Researcher: A histidine on a helix, near a strand available for backbone pairing, marks this site on the YbgC/FadM family acyl-CoA thioesterase from a Rhodobiaceae bacterium.

The target sequence is: MSAAWPDLAGRIGEDGVHRLGVRVYYEDTDFSGVVYHASFLRFMERGRSDFMRWTGIDHNDLMDADGGLAFAVRKMTIDFIGSAGIDDVLSIETWMGDMRGASMLVKQRVLLDGRPIMIADVKVALVTRSGKPRRMPLWLRKIFAPHAPEGADVDGPE

The starting 64-residue minibinder is: SKVDVYFLDSRNVPPENLQDFVKEKLEEGEVEKGSIVILSDGTIFLITEDGEVFDITDKEFPFN

Modelled complex:
Amino acid sequence: MSAAWPDLAGRIGEDGVHRLGVRVYYEDTDFSGVVYHASFLRFMERGRSDFMRWTGIDHNDLMDADGGLAFAVRKMTIDFIGSAGIDDVLSIETWMGDMRGASMLVKQRVLLDGRPIMIADVKVALVTRSGKPRRMPLWLRKIFAPHAPEGADVDGPE
Amino acid sequence: SKVDVYFLDSRNVPPENLQDFVKEKLEEGEVEKGSIVILSDGTIFLITEDGEVFDITDKEFPFN
């Protein structure tokens, strides 16, 4: 059995955690070869994007709903624990936390050699084209339900 | 070390007004002192613990 090349997709492990591999390149680092803090934010964005693709959320359904909906990051709380350098291979871990109203918590870690070097709580909201928050519609909450912790707001009215 | 990073929609804010926009959001309590603010055009501001606002788009984050 052969894998298609190039293979950019992350994977959900048996523990329910999505993992995306990222290699550090010079563009991600300062002149000393140390990864910028901002580069970690970009790696995490790739992880969240790949996770969303894995769940099967149809971009067209979001664009058709309520005049156009999109997910927006509102806030991150980040613990920068360690550093990474050129040629390191990182594992970007993403899983869901709680979901309430227009928002959901996305949990992320960045691992180097199996050690967490960054941990983040990411608050994501569903917004209109003008940036106004919108409560997640039921169809979208049901897509997230298998990935959300027990007790998340996955049923109920719009 | 832990840091809060806020993301604000600045699509309707002229670039010359971005710093004042961030100061306004700080005064309104939408962002906090001692945090990073990233705008939708990619501009990055540091808000210091005493409330000063600096453009750090091309700089490393100033902690640890």
């Amino acid at each position: 059995m052969s894998a298609a090349w190039p293979d950019l997709a992350g994977r959900i492990g048996e523990d329910g955690v999505h993992r995306l591999g990222v290699r550090v390149y010079y563009e991600d680092t300062d002149f000393s070869g140390v990864v910028y803090h901002a580069s970690f934010l970009r790696f995490m964005e790739r992880g969240r994007s790949d996770f969303m693709r894995w769940t099967g959320i149809d971009h067209n359904d979001l664009m058709d709903a309520d005049g156009g909906l999109a997910f927006a990051v509102r806030k991150m709380t980040i613990d920068f624990i360690g550093s990474a350098g050129i040629d390191d291979v990182l594992s970007i871990e993403t899983w869901m936390g709680d979901m309430r109203g227009a928002s959901m918590l996305v949990k992320q870690r960045v691992l180097l050699d199996g050690r967490p070097i960054m941990i983040a709580d990411v608050k994501v909201a569903l917004v209109t084209r003008s940036g106004k928050p919108r409560r997640m519609p039921l169809w979208l909450r049901k897509i997230f339900a298998p990935h959300a912790p027990e007790g998340a707001d996955v049923d109920g009215p719009e | 070390s832990k840091v809060d990073v806020y993301f604000l929609d600045s699509r309707n804010v002229p670039p010359e007004n971005l710093q004042d926009f961030v100061k306004e959001k700080l005064e309104e309590g939408e962002v906090e002192k001692g945090s990073i603010v990233i705008l939708s055009d990619g501009t990055i501001f540091l808000i210091t613990e005493d409330g000063e606002v600096f453009d750090i788009t091309d700089k490393e984050f100033p902690f640890n």

How do they meet?

Modeller: All structures and binding outcomes here are computed, not measured. The binder's first strand, Ser1 to Phe7, pairs with the target strand from Arg74 to Phe80. Binder loop residues Glu60, Phe61 and Phe63 gather around that histidine, target His37, while binder Arg11 reaches the backbone of target Arg129.

Researcher: Each trial builds on the best design so far, the baseline. What happens with D4Y, F7Q and D9Y?

Modeller: Asp4 forms a salt bridge with target Lys75 and a hydrogen bond with Thr77. Phe7 lies against target Val73, Arg74 and Met76, and Asp9 grazes target Ser130 and Gly131. Predicted affinity falls sharply. No reliable binding arrangement emerges, perhaps because a charge pair and hydrophobic packing disappear together.

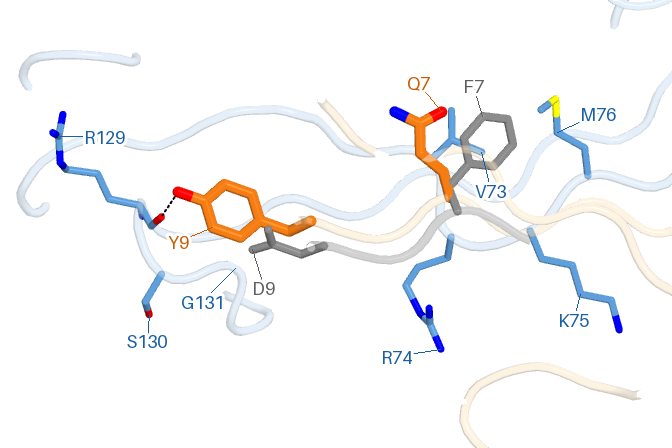
F7Q and D9Y, with old side chains gray and new ones orange, near target Val73, Met76 and Ser130 in blue. The close-ups each come from a single predicted structure, whose polar contacts are dashed; a bond that most other predictions lack is treated as absent in the text.

Researcher: And S1Y with D4W?

Modeller: Ser1 bonds through its backbone to target Asp79 and Phe80, and Asp4 pairs with target Lys75. The variant is far inferior by the score. Tyr1 reaches target His37 and Trp4 covers target Lys75 and Thr77, but this apparently cannot repay the lost salt bridge and reduced packing by binder Phe61 and Phe63.

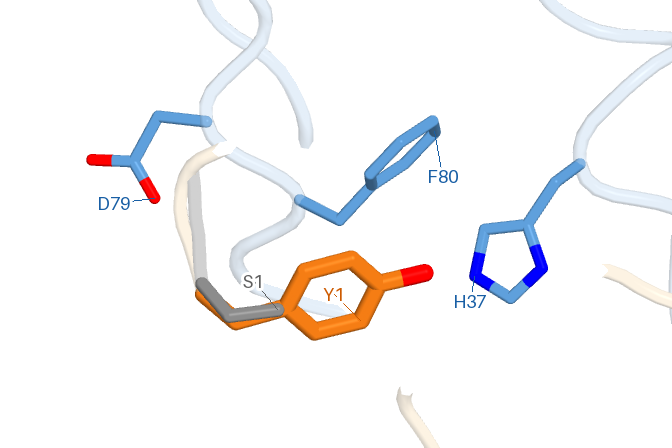
S1Y beside target His37, Asp79 and Phe80.

Researcher: What about V3Y and F7Y?

Modeller: Val3 rests on target Phe80, and Phe7 on the target patch around Val73. This design is much less likely to bind, by the model. It cannot be placed with confidence, suggesting that at least one position cannot accommodate tyrosine's size or hydroxyl.

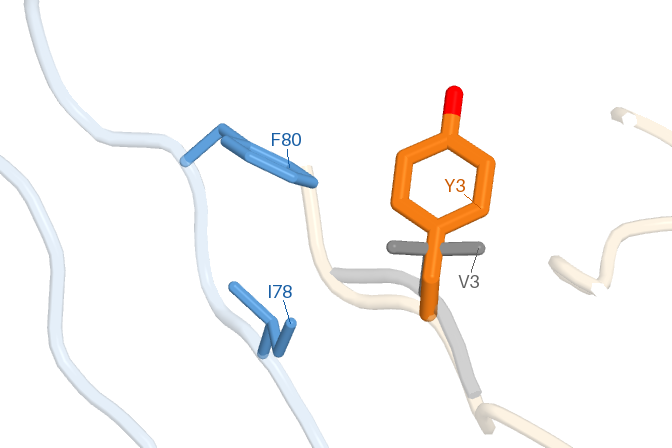
V3Y with target Ile78 and Phe80.

Researcher: How do S1T and D9E fare?

Modeller: Ser1 holds one end of the strand pairing, and Asp9 only brushes the target. Predicted binding is reduced. Thr1 keeps the backbone bonds, but Glu9 has no lasting contact and binder Arg11 loses its bond to target Arg129, a possible cause.

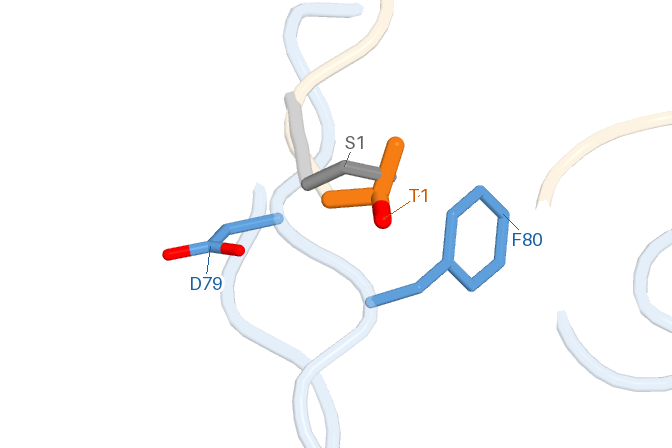
S1T next to target Asp79 and Phe80.

Researcher: What follows from V3I, R11D and E60R?

Modeller: Val3 meets target Ile78 and Phe80, Arg11 bonds to target Arg129, and Glu60 lies against target Tyr36 while hydrogen bonding to His37. The trio comes out behind in the prediction. Ile3 preserves valine's contacts, so the likelier causes are the two charge reversals, which both remove hydrogen bonds.

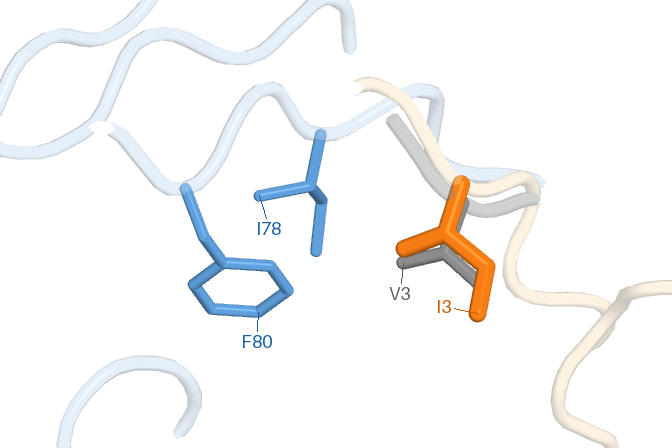
V3I alongside target Ile78 and Phe80.

Researcher: And F7P with F63G?

Modeller: Phe7 adds a backbone bond with target Arg74 to its packing, and Phe63 touches target His37 and Phe80. Predicted affinity falls. Proline, lacking an amide hydrogen, loses that bond and keeps only target Val73, while Gly63 disengages. Binder Glu60 and Arg11 also lose hydrogen bonds, and gains elsewhere seem insufficient.

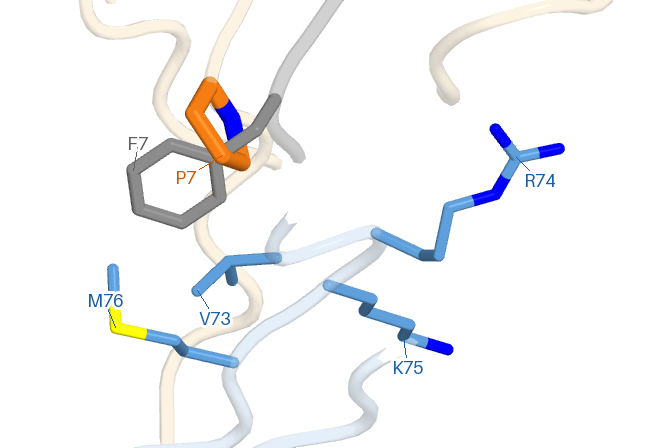
F7P opposite target Val73, Arg74 and Met76.

Researcher: What do Y6W and F61V do?

Modeller: Tyr6 leans on target Lys75, and Phe61 on target His37, Ala38 and Leu41. The result is inferior by the score. Trp6 retains its contact, but Val61 appears too short to reach the helix, and neighbouring Glu60 loses its hold on target His37.

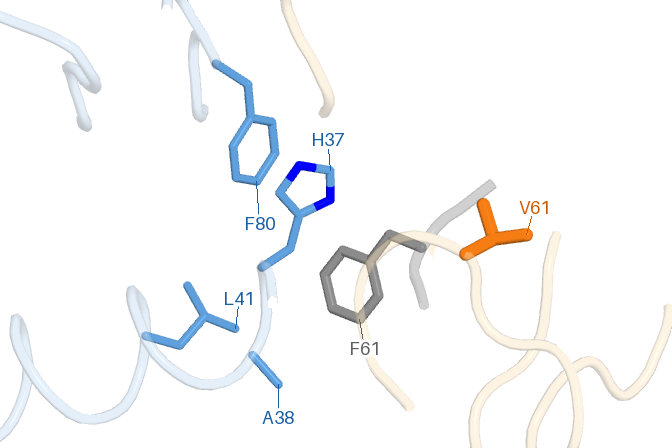
F61V facing target His37, Ala38 and Leu41.

Researcher: How about D4H and E60I?

Modeller: Asp4 engages target Lys75 and Thr77, and Glu60 engages target Tyr36 and His37. Predicted binding is greatly reduced. There is no dependable pose, plausibly because both the strand and the loop give up a polar anchor.

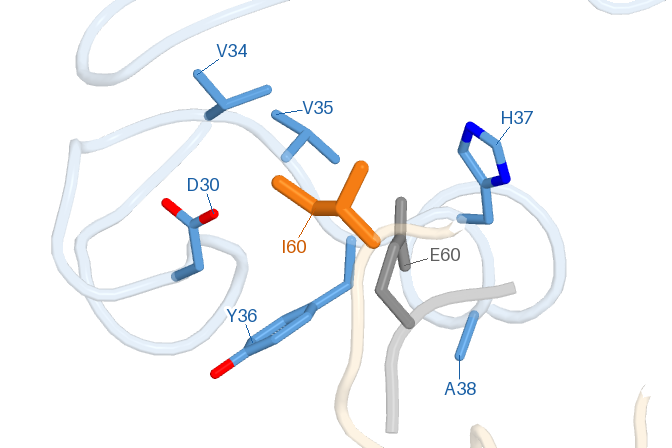
E60I near target Tyr36, His37 and Ala38.

Researcher: What about I44V and E60D?

Modeller: Ile44, in the binder's third strand, has no persistent target contact, while Glu60 bonds to target His37. Predicted affinity rises, and both mutations enter the baseline. Asp60 keeps glutamate's contacts and adds a bond to the backbone of target Ala38. The shorter acid may fit the start of the helix better, though a contribution from Val44, still off the interface, cannot be excluded.

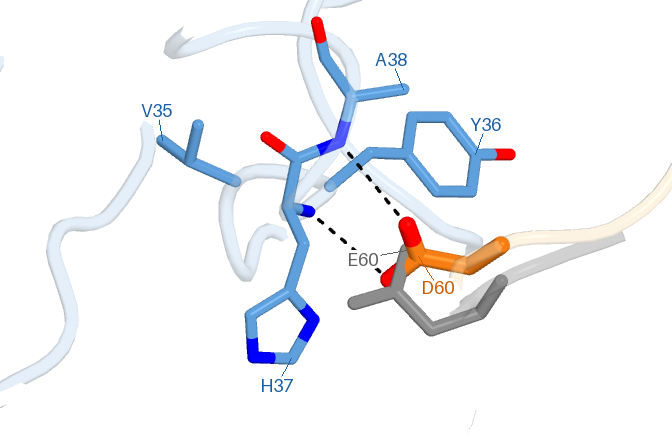
E60D with target Tyr36, His37 and Ala38.

Researcher: And F21Y, E49K and F61W?

Modeller: Phe21, in the binder's helix, and Glu49, in a loop, lack stable target contacts. Phe61 now touches target His37, Ala38, Leu41 and Phe80. This design is superior by the score and becomes the baseline. Trp61 meets the same residues, although binder Asp60 loses its bond to target Ala38. The larger ring may fill the patch better, but Tyr21 and Lys49 could contribute indirectly.

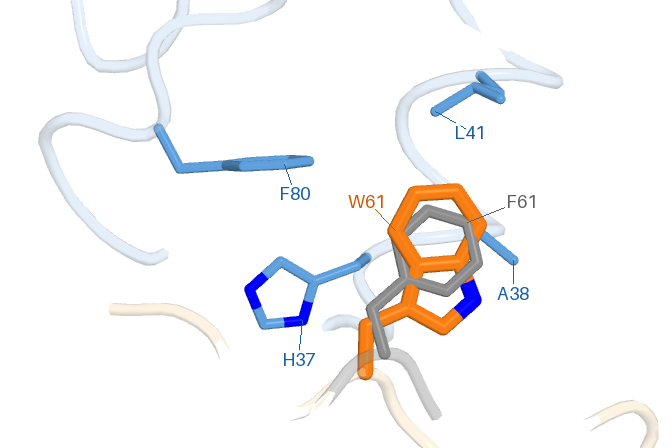
F61W among target His37, Ala38, Leu41 and Phe80.

Researcher: What comes of V3I, R11Q and F63L?

Modeller: Val3 sits against target Phe80. In this baseline Arg11 bonds to the backbone of target Arg129 and Ser130, and Phe63's backbone bonds to target His37. Predicted binding is essentially unchanged, so the baseline stays. Ile3 keeps its contacts, Gln11 lets go, and Leu63 settles against target His37 and Phe80. Gain and loss may cancel.

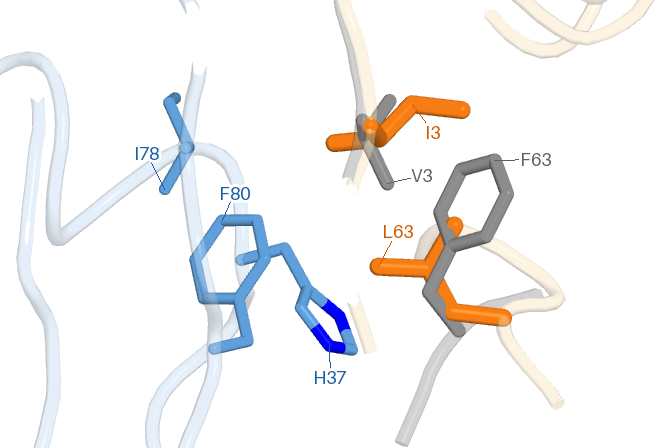
V3I and F63L near target His37, Ile78 and Phe80.

Researcher: How does the trial with D4A, F7H and D9N go?

Modeller: Asp4 pairs with target Lys75, Phe7 covers target Val73, Arg74 and Met76, and Asp9 skims target Ser130. The variant is less likely to bind, by the model. Asn9 changes little, but Ala4 cannot form the salt bridge and His7 misses target Met76. Those losses probably outweigh a new bond from binder Tyr6 to target Lys75.

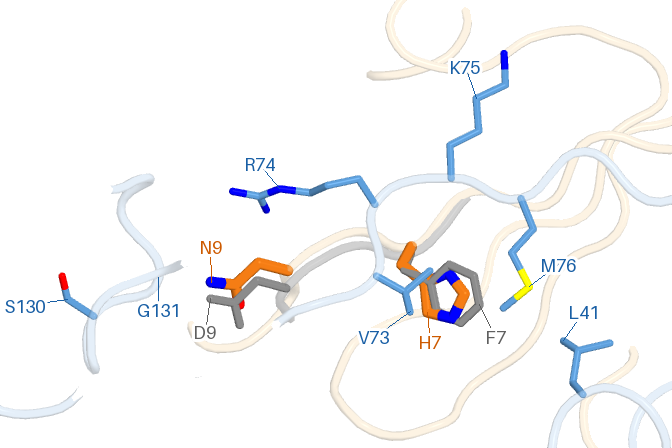
F7H and D9N with target Val73, Met76 and Ser130.

Researcher: And D9S, R11L and I38H?

Modeller: Asp9 and Ile38 lightly touch target Ser130 and Leu41 respectively, and Arg11 bonds to the target loop at Arg129. The set comes out behind in the prediction. None of the replacements holds a contact. Arginine's lost bonds may matter, but the earlier trial containing R11Q lost them without a net cost.

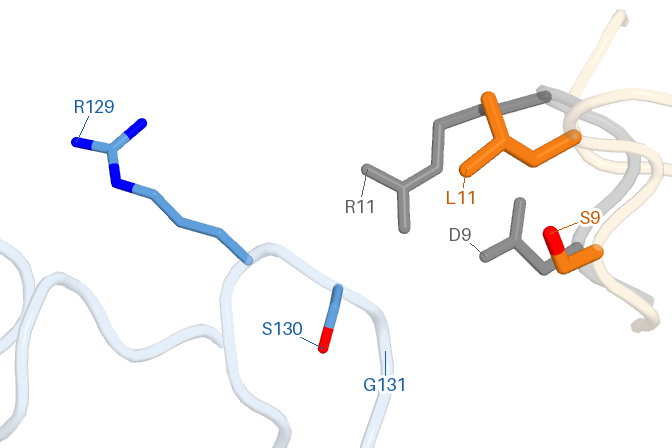
R11L and D9S beside target Arg129, Ser130 and Gly131.

Researcher: What happens with D9F, I38G and D60E?

Modeller: Asp9 and Ile38 sit at the interface margin, whereas Asp60 touches target Tyr36 and bonds to His37. Predicted affinity falls steeply. Phe9 gains packing against target Ser130 and Gly131, but Glu60 lies near the like-charged target Asp30, and binder Trp61 loses target Ala38. Glutamate bonded well in the starting design, so Gly38 may be loosening the binder's second strand and shifting the loop.

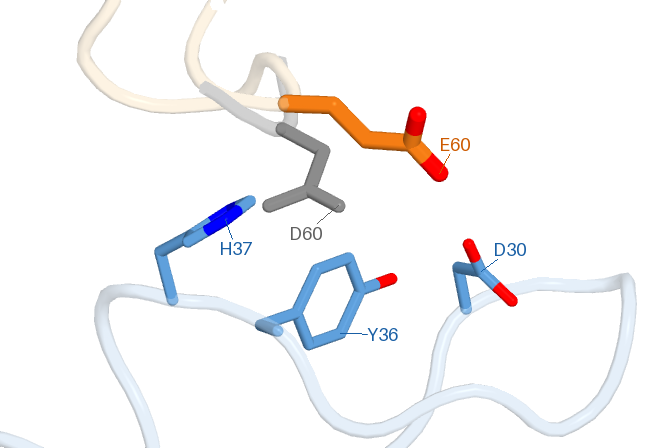
D60E with target Asp30, Tyr36 and His37.

Researcher: What about K2F, D4W and R11Y?

Modeller: Lys2 lies on target Asp79, Asp4 pairs with target Lys75, and Arg11 reaches target Arg129 and Ser130. By the score, this is far inferior. Phe2 and Trp4 both lie along the target strand, while Tyr11 finds no steady partner. Aromatic bulk again seems a poor substitute for polar bonds.

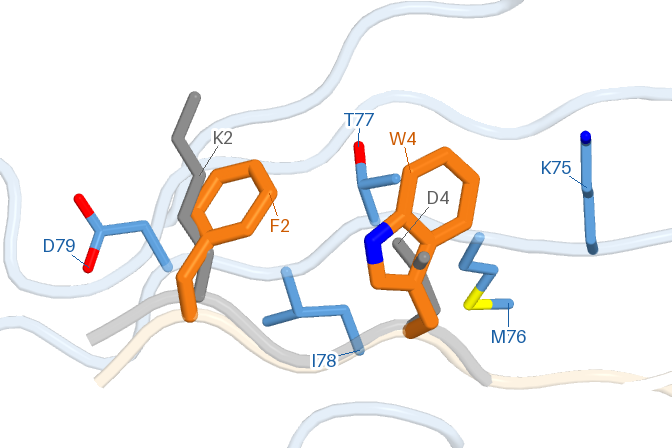
D4W and K2F across from target Lys75, Thr77 and Asp79.

Researcher: And V3I, D4S and D60Y?

Modeller: Val3 contacts target Phe80, and the two aspartates hold target Lys75 and His37. Predicted binding is strongly reduced. Ile3 behaves like valine, but Ser4 hardly reaches the target strand and Tyr60 merely brushes target Asp30. Losing both acids is the likely cause.

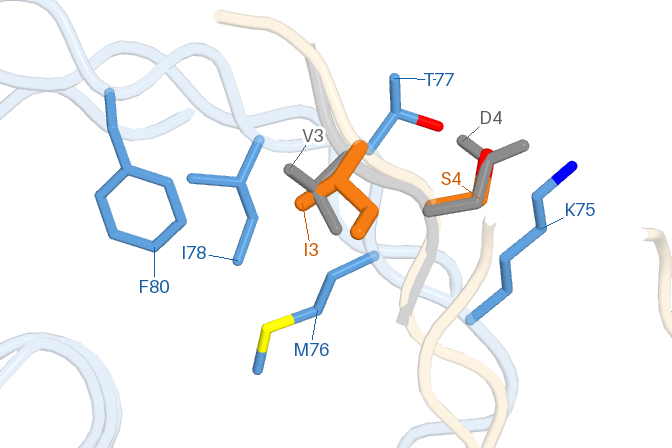
V3I and D4S along target Lys75, Thr77 and Phe80.

Researcher: How do R11Q and W61T compare with the baseline?

Modeller: Arg11 bonds to target Arg129 and Ser130, and Trp61 spans the target's helix and Phe80. The pair comes out far behind in the prediction. Neither replacement keeps a contact, and binder Asp60 loses target Tyr36 and His37, despite new packing by binder Pro62 and Phe63. As with F61V, this suggests that the ring also positions the adjacent acid.

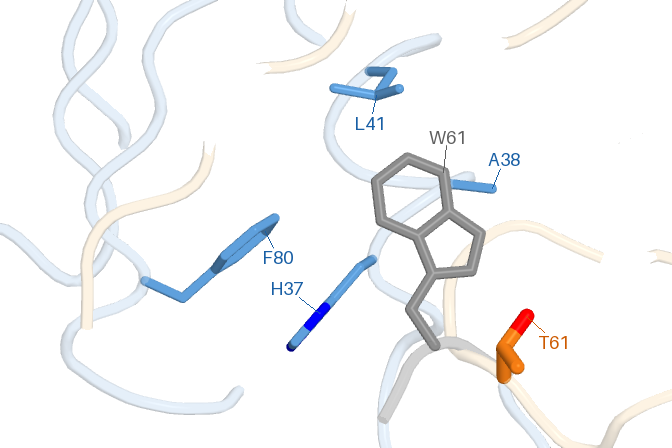
W61T facing target His37, Ala38, Leu41 and Phe80.

Researcher: What do Y6D and D60A give?

Modeller: Tyr6 flanks target Lys75, and Asp60 bonds to target His37. The model makes this design much less likely to bind. Both replacements make only glancing contact, and binder Asp4 loses its salt bridge, so both the strand and the loop probably suffer.

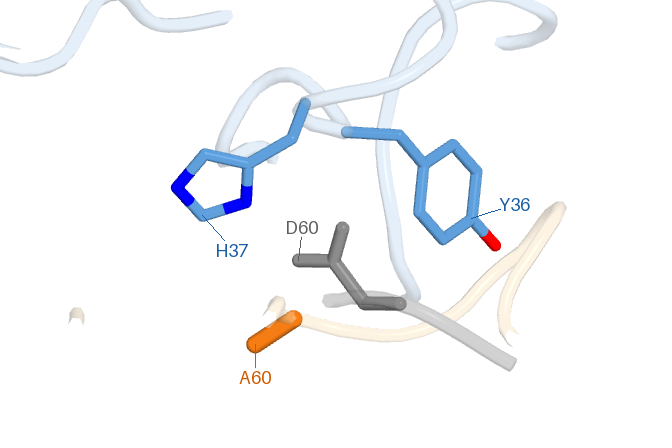
D60A next to target Tyr36 and His37.

Researcher: And K2L with Y6A?

Modeller: Lys2 rests against target Asp79, and Tyr6 against target Lys75. Predicted affinity falls. Leu2 touches target Thr77 and Asp79, but Ala6 scarcely reaches the target, and binder Asp4 again loses its salt bridge. The ring at position 6 may hold the lysine in place for that pairing.

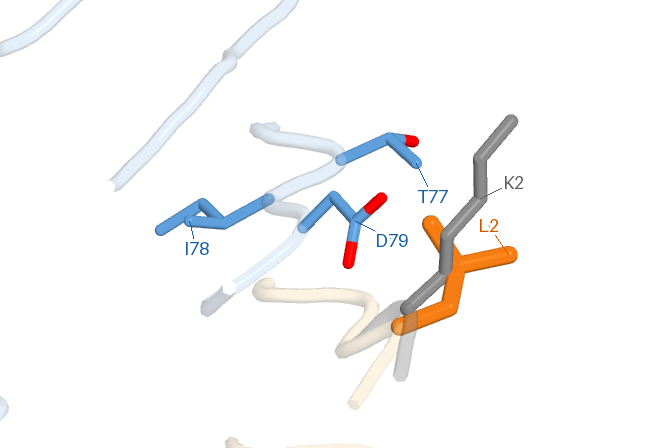
K2L near target Thr77, Ile78 and Asp79.

Researcher: Which design is best overall?

Modeller: The one carrying F21Y, I44V, E49K, E60D and F61W. It comes out far ahead of the start in the prediction, with a confidently modelled interface.

Its sequence is: SKVDVYFLDSRNVPPENLQDYVKEKLEEGEVEKGSIVILSDGTVFLITKDGEVFDITDKDWPFN

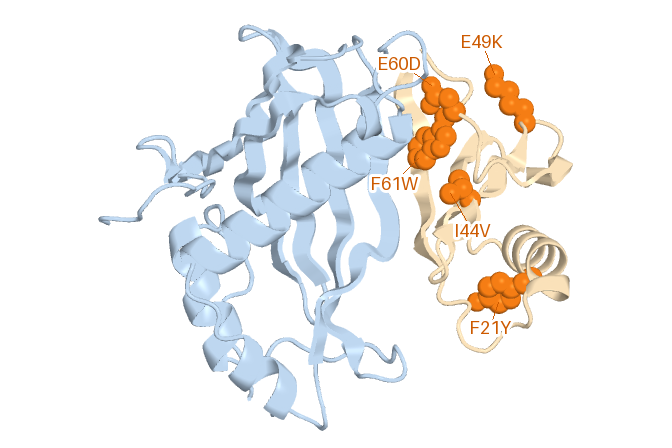
The final complex, with the target pale blue, the binder pale orange and side chains that differ from the start as orange spheres.

Researcher: What does this target want from a binder?

Modeller: The predictions favor a strand paired with target Arg74 to Phe80, plus a loop seated around target His37. Since mutations always came in groups, the preferences at single positions are inferences.

On the binder strand, they favor valine or isoleucine at 3 against target Phe80, aspartate at 4 for target Lys75 and Thr77, an aromatic ring at 6 beside that lysine, and phenylalanine at 7 over target Val73 and Met76. In the loop, they favor an acid at 60, preferably aspartate, to bond with target His37, and a large aromatic at 61, preferably tryptophan, between the target's helix and Phe80. Binder Arg11 adds bonds to the target backbone but appears more negotiable.

They disfavor trading either acid for bulk, shrinking the rings at 6 or 61, and interrupting the paired strand with proline. Extra packing offers little in these predictions when it comes at the cost of the salt bridge to target Lys75 or the hydrogen bonds to target His37.